# Nanobody design against a Bacteroidales dihydroneopterin aldolase

The target was 7,8-dihydroneopterin aldolase from Bacteroidales, an enzyme of folate biosynthesis.

Target sequence: MKSYIFLDRICFFAHHGVGEQETLAGNEFTVSLRLQVNIAPAMQTDDVADTVSYADVYEAVKAEMEVPSKLLEHVGGRIVKRLFGDFPQIENIELKLSKRNPPMGADIEAAGIEICISREATAIAT

Starting nanobody: QVQLQESGGGLVQPGGSLRLSCAASGSSVSGANVGWYRQAPGKQREPVAISFLGEPPLYAEPVKGRFTISRDNAQNKVYLQMNSLKPEDTAVYYCWLEDLRGDIGSWGQGTQVTVSS

The site centred on a target loop, Val67 to Lys70. It was flanked by a patch containing His15, Glu20 and Leu24, and by a helical face carrying Glu64, His74, Arg78 and Lys81. The nanobody began with CDR2 and framework residues over the patch and loop, and CDR3 reaching from the loop to the helices.

Numbering is sequential along each chain and follows no antibody scheme. All structures and binding effects were computed rather than measured, and may be mistaken.

## The CDR2 and CDR3 contacts

Binding was evaluated for F52V+R101T+D103Y+I104F, which severely hurt predicted binding relative to the start. Binder Phe52 had rested on target Pro68, Ser69 and Lys70, while binder Asp103 paired with Lys81 and Ile104 lay against Val67 and the helices. The mutant could not be placed reliably, so the damage could not be assigned to any one mutation.

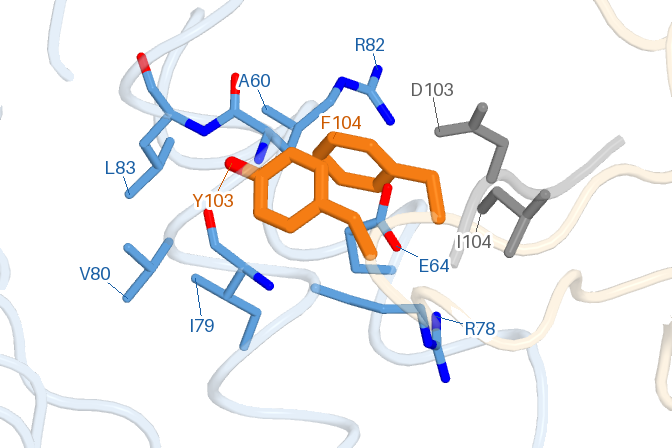
I104F and D103Y overlaid on the earlier pose near target Glu64, Arg78 and Arg82, with old side chains gray, new ones orange and target residues blue. The close-ups each come from a single predicted structure, whose polar contacts are dashed; the text goes by what most predictions agree on, which may be fewer bonds.

With V34M+F52S+E98T+L100P swapped in, the nanobody ended up a far weaker predicted binder than the start. Its Val34 and Leu100 had made no lasting contact, but Glu98 had hydrogen-bonded to target His74. No dependable pose emerged. Losing that bond or the Phe52 ring may have mattered, as may constraining CDR3 with proline.

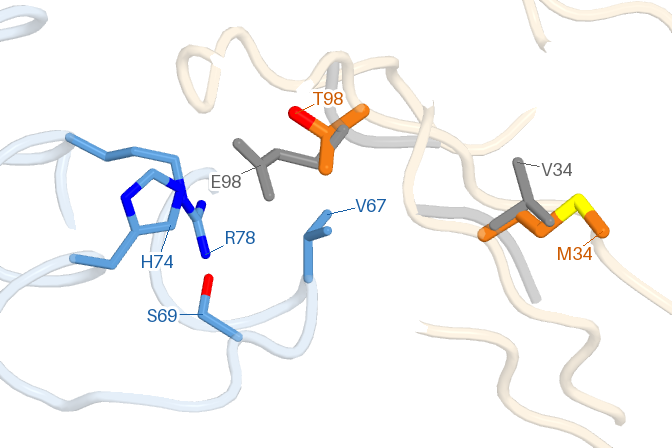
E98T and V34M overlaid on the earlier pose, with target Val67, Ser69, His74 and Arg78.

In the I50L+Y59L+D103Y mutant, predicted recognition was far poorer than at the start. Binder Ile50 and Tyr59 had only grazed the target's Leu24 patch, so the clearest contact removed was the Asp103 salt bridge to target Lys81. With the binding position unresolved, the cause remained open.

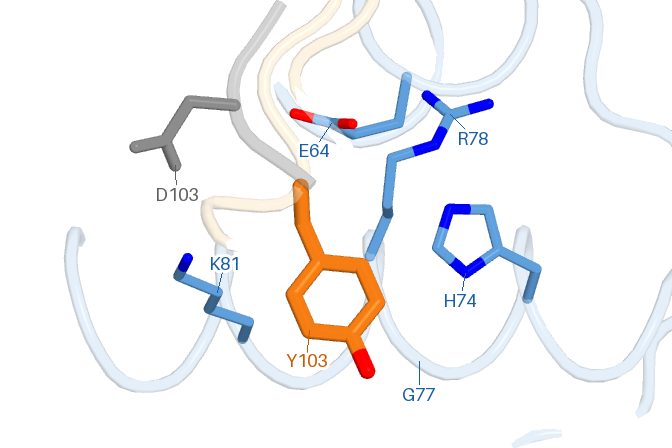
D103Y overlaid on the earlier pose beside target His74, Arg78 and Lys81.

E55Q+G102D on the binder sent predicted binding sharply down from the start, leaving no trustworthy pose. Neutral glutamine could not keep the salt bridge from binder Glu55 to target Lys70. Replacing Gly102 may also have restricted the binder's backbone or brought an acid too near target Glu64.

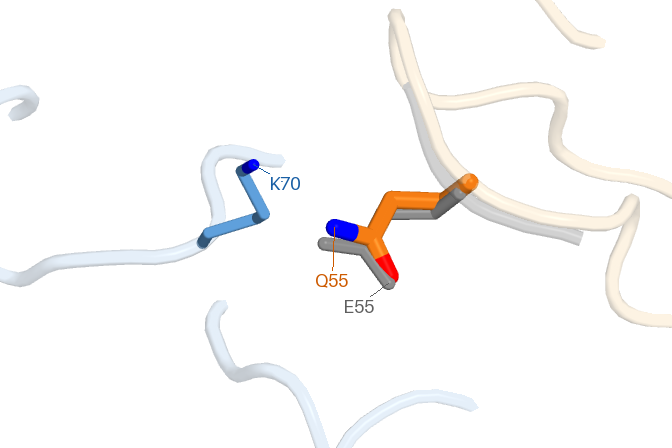
E55Q overlaid on the earlier pose beside target Lys70.

Next came L58V+I104M, which greatly worsened modelled binding against the start. Binder Leu58 had covered target Glu20, Thr23 and Leu24, and Ile104 had fitted among target Ala63, Glu64, Val67 and Arg78. Shorter valine and more flexible methionine might have filled these spaces less well, but the model was too uncertain to show it.

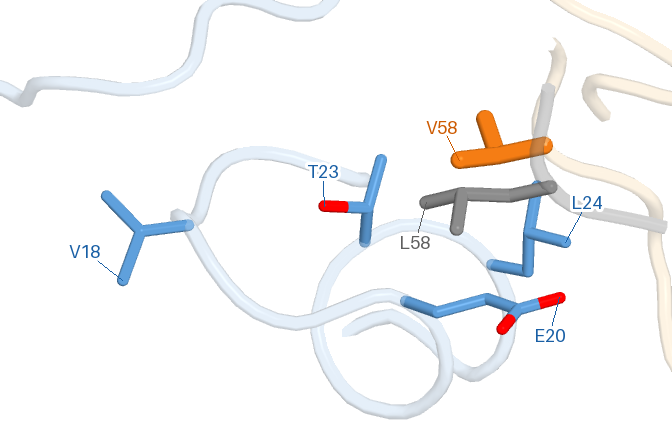
L58V with target Glu20, Thr23 and Leu24.

Y59H+G102D+I104V was evaluated and badly hurt predicted binding compared with the start. Of the binder residues replaced, only Ile104 had been firmly seated on the target. Trimming it could have loosened the fit around target Val67, although the mutant gave no reliable pose and G102D was again a suspect.

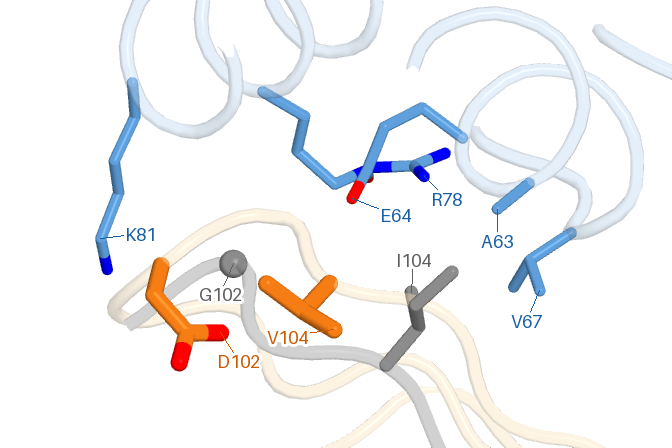
I104V and G102D overlaid on the earlier pose near target Glu64, Val67 and Arg78.

## The helical face around His74 and Arg78

Swapping in E98K+G102H left a much weaker predicted binder than the start, with no settled pose. Binder Glu98 had sat against target His74 and Arg78, and Gly102 had skimmed Glu64 and Arg78. Lysine plausibly put positive charge too close to the arginine, though the histidine may have added crowding.

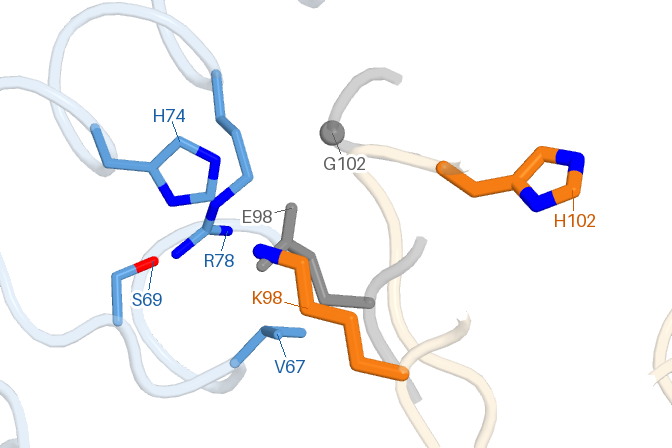
E98K and G102H with target Val67, Ser69, His74 and Arg78.

In the E98N+R101E+D103W mutant, computed recognition was far poorer than at the start. Binder Asn98 hydrogen-bonded to target Ser69 and the Pro68 backbone instead of His74. Trp103 lay on target His74, Gly77 and Arg78, and the polar links to Lys81 disappeared. The nanobody also shifted, separating its Tyr37 from the target's Glu66 backbone, Phe52 from Pro68, and Ile104 from Glu64. The new contacts apparently did not repay those losses.

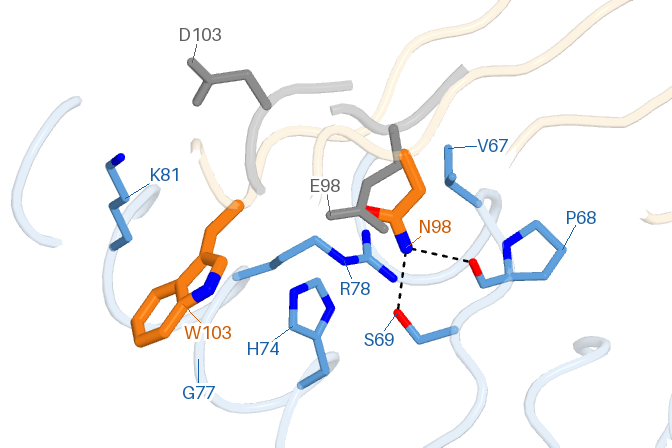
E98N and D103W with target Pro68, Ser69, His74 and Arg78.

D103F+G105P on the binder raised predicted binding above the start and became the best design so far. Phe103 exchanged a salt bridge for packing against target His74, Arg78 and Lys81. Pro105 reached target Val67 and Arg78, where glycine had made no steady contact. Long charged side chains offer nonpolar stems to a ring, and proline may have stiffened CDR3, but neither mutation was tested alone.

Elsewhere, the binder's Tyr59 backbone bonded to target Glu20, its Ala60 met Leu24 and its Trp107 met Val67. Binder Tyr37 lost its bond to Glu66, and Ile104 left Glu64 and Val67.

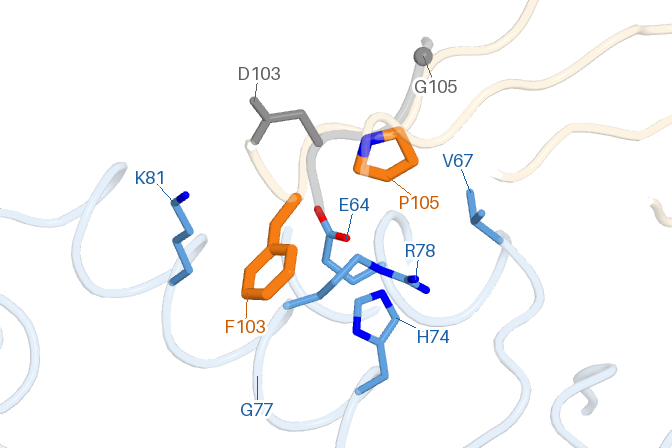
D103F and G105P with target Val67, His74, Arg78 and Lys81.

Added to that design, L58I+E98Y+R101E improved predicted binding and was carried forward. Binder Glu98 had been hydrogen-bonded to target His74 and, by now, salt-bridged to Arg78. Tyr98 packed against both and against Val67, suggesting that a broad ring could stand in for those polar bonds. Binder Ile58 kept leucine's partners, Glu101 made no lasting contact, and Pro105 lost target Arg78.

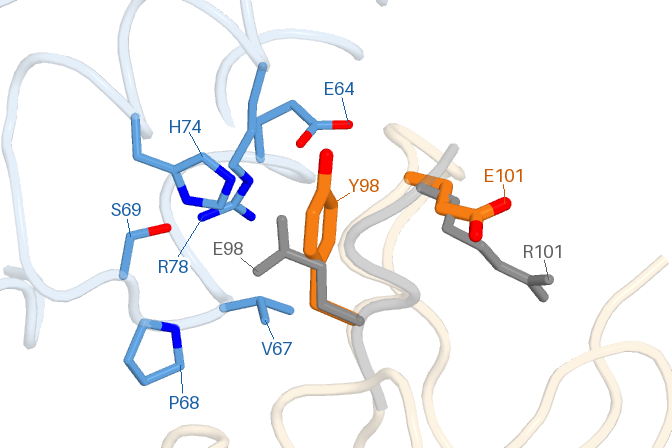
E98Y and R101E with target Val67, His74 and Arg78.

## The central loop and its flanks

Binding was evaluated for F52W+P57G+Y59F+G102L, which helped in the prediction and gave a new best design so far. Binder Trp52 covered the same target residues as phenylalanine, Pro68 to Lys70, and Phe59 kept the backbone bond to Glu20. Binder Gly57 and Leu102 had no steady partners, while Ile58 lost target Thr23. The larger indole may have covered the loop better, but the contacts did not clearly explain the gain.

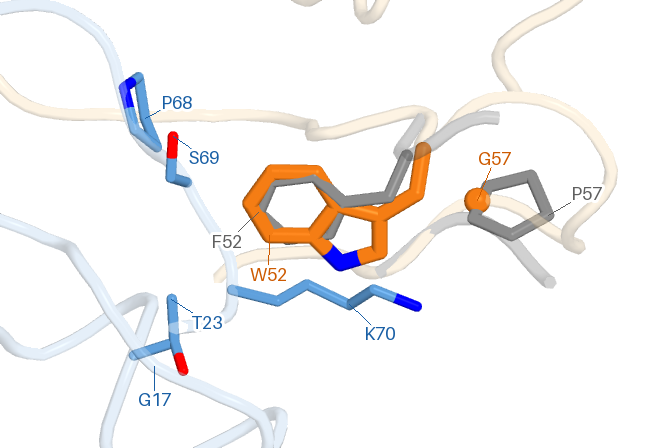
F52W and P57G with target Thr23, Pro68, Ser69 and Lys70.

With I58L+F59Y+Y98T swapped in, the nanobody ended up a weaker predicted binder than the best design so far. The reversions at 58 and 59 preserved their contacts, but small Thr98 only brushed target Val67, His74 and Arg78, and binder Tyr37 lost His15. Reduced packing at 98 seemed the likeliest cause, despite new CDR3 contacts with target His74 and Lys81.

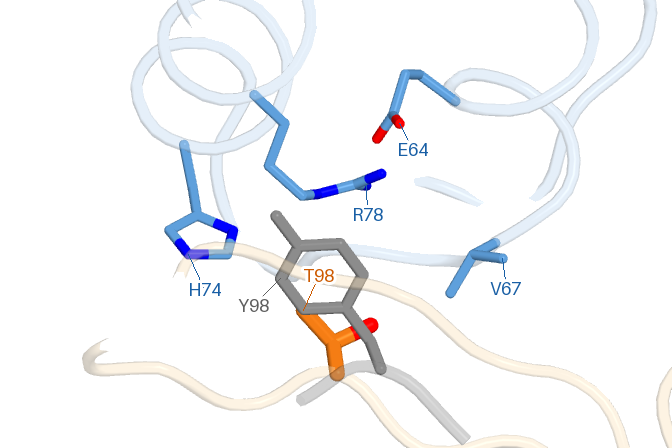
Y98T with target Val67, His74 and Arg78.

In the I58L+F59Y+Y98L+F103L mutant, predicted recognition was about equal to that of the best design so far, which was retained. Binder Leu98 held only target Arg78, but Leu103 reached Arg78 as well as Lys81. The binder backbone also gained bonds from Tyr59 to target Gln21 and from Leu102 to Lys81. These additions may have offset the loss of the rings.

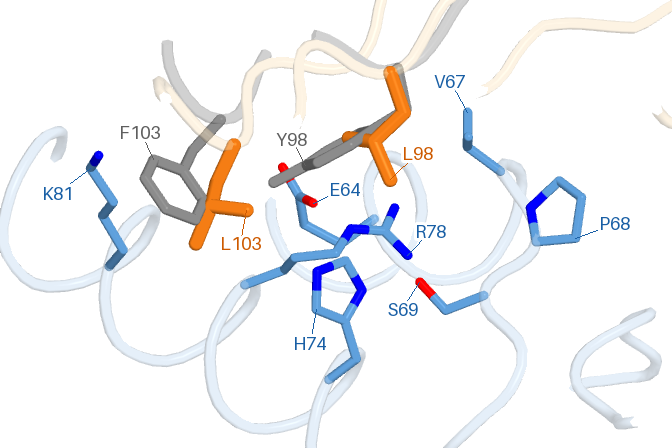
Y98L and F103L with target Val67, His74, Arg78 and Lys81.

W52S+E55D+Y98D+E101R on the binder drove predicted binding far below the best design so far, and no credible pose remained. The mutations removed the rings covering the target's central loop and His74, and shortened the acid that paired with its Lys70. Any of these changes could have contributed.

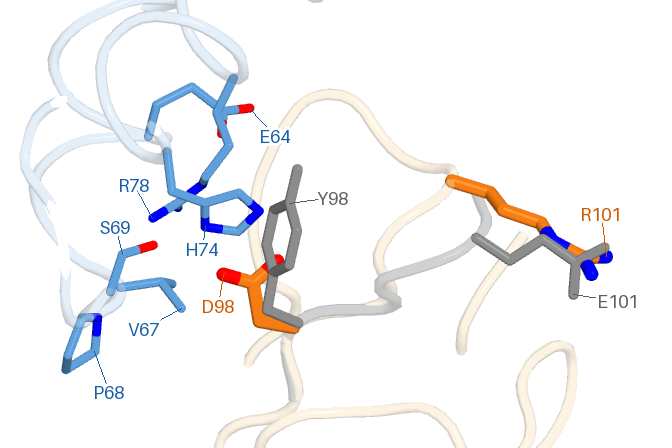
Y98D and E101R overlaid on the earlier pose near target Val67, His74 and Arg78.

Then came Y98Q+P105K, which greatly worsened expected binding against the best design so far. Binder Gln98 gained a hydrogen bond to target Ser69 but lost Arg78. Lys105 kept proline's partners and formed a salt bridge with target Glu64, yet sat near the positive Arg82. Repulsion, a looser backbone or the missing tyrosine may have outweighed the new bonds and the extra packing by binder Phe103.

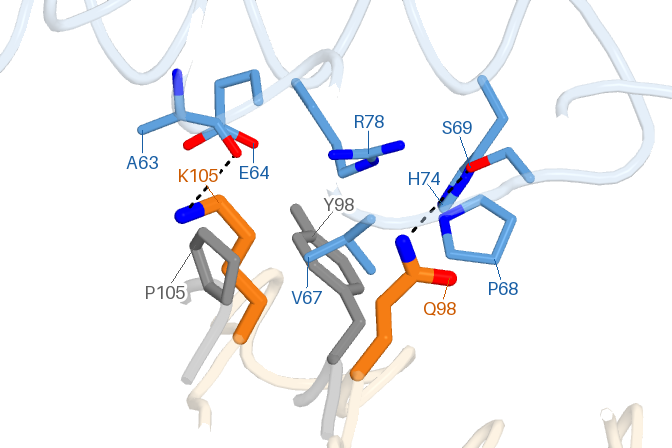
P105K and Y98Q with target Glu64, Val67, Ser69 and Arg78.

F59D+F103L was evaluated and hurt predicted binding relative to the best design so far. Binder Leu103 still lay against target Lys81, but Asp59 lost the backbone bond to Glu20 and merely grazed Leu24. Since F103L had been tolerated in another combination, aspartate was the likelier cause, perhaps through repulsion from target Glu20.

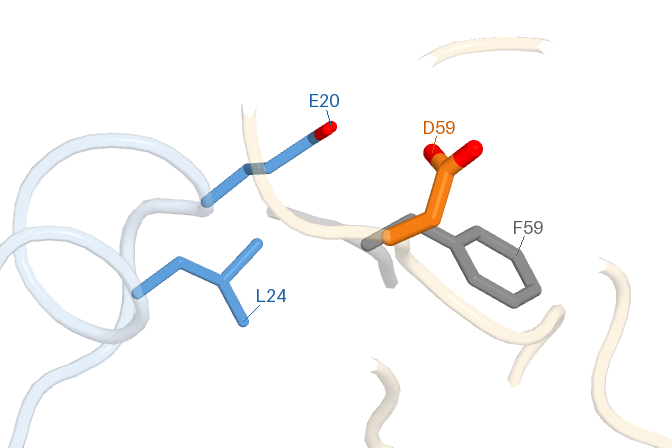
F59D with target Glu20 and Leu24.

## The whole interface

The best design overall carried F52W+P57G+L58I+Y59F+E98Y+R101E+G102L+D103F+G105P. It was predicted to bind far better than the start, with a confidently modelled interface.

Final nanobody: QVQLQESGGGLVQPGGSLRLSCAASGSSVSGANVGWYRQAPGKQREPVAISWLGEPGIFAEPVKGRFTISRDNAQNKVYLQMNSLKPEDTAVYYCWLYDLELFIPSWGQGTQVTVSS

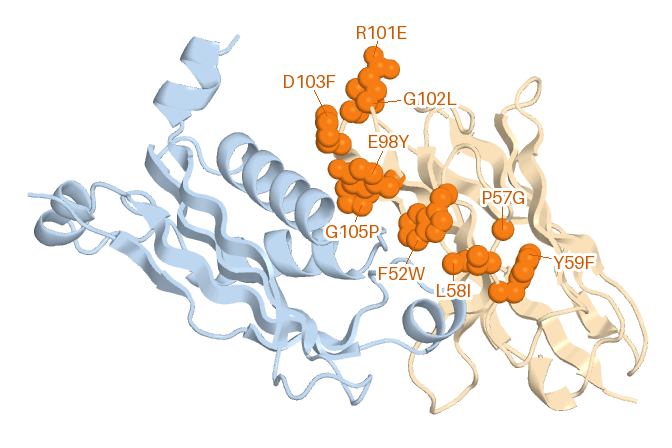
The final complex, with the target pale blue, the binder pale orange and side chains that differ from the start as orange spheres.

The predictions favored broad nonpolar packing edged by salt bridges, although every preference was inferred from combined mutations. On the target's central loop, they favored a large aromatic at binder position 52, supported by Tyr37, Ile50, Trp96 and Trp107. On the helical face they favored binder Tyr98, Phe103 and Pro105, with leucines at 98 and 103 tolerated in one combination.

Around target Leu24, the favored binder offered Pro47, Ala60 and isoleucine or leucine at 58. Phenylalanine or tyrosine at 59 preserved the backbone bond to target Glu20. Binder Glu55 and Lys64 supplied the salt bridges, to target Lys70 and Glu20 respectively.

The predictions disfavored combinations that put a small residue at binder position 52, swapped 98 for a nonaromatic polar residue, altered Glu55 or Ile104, or introduced aspartate at 59 or 102 or lysine at 105. A new hydrogen bond or salt bridge was not enough to ensure better predicted binding.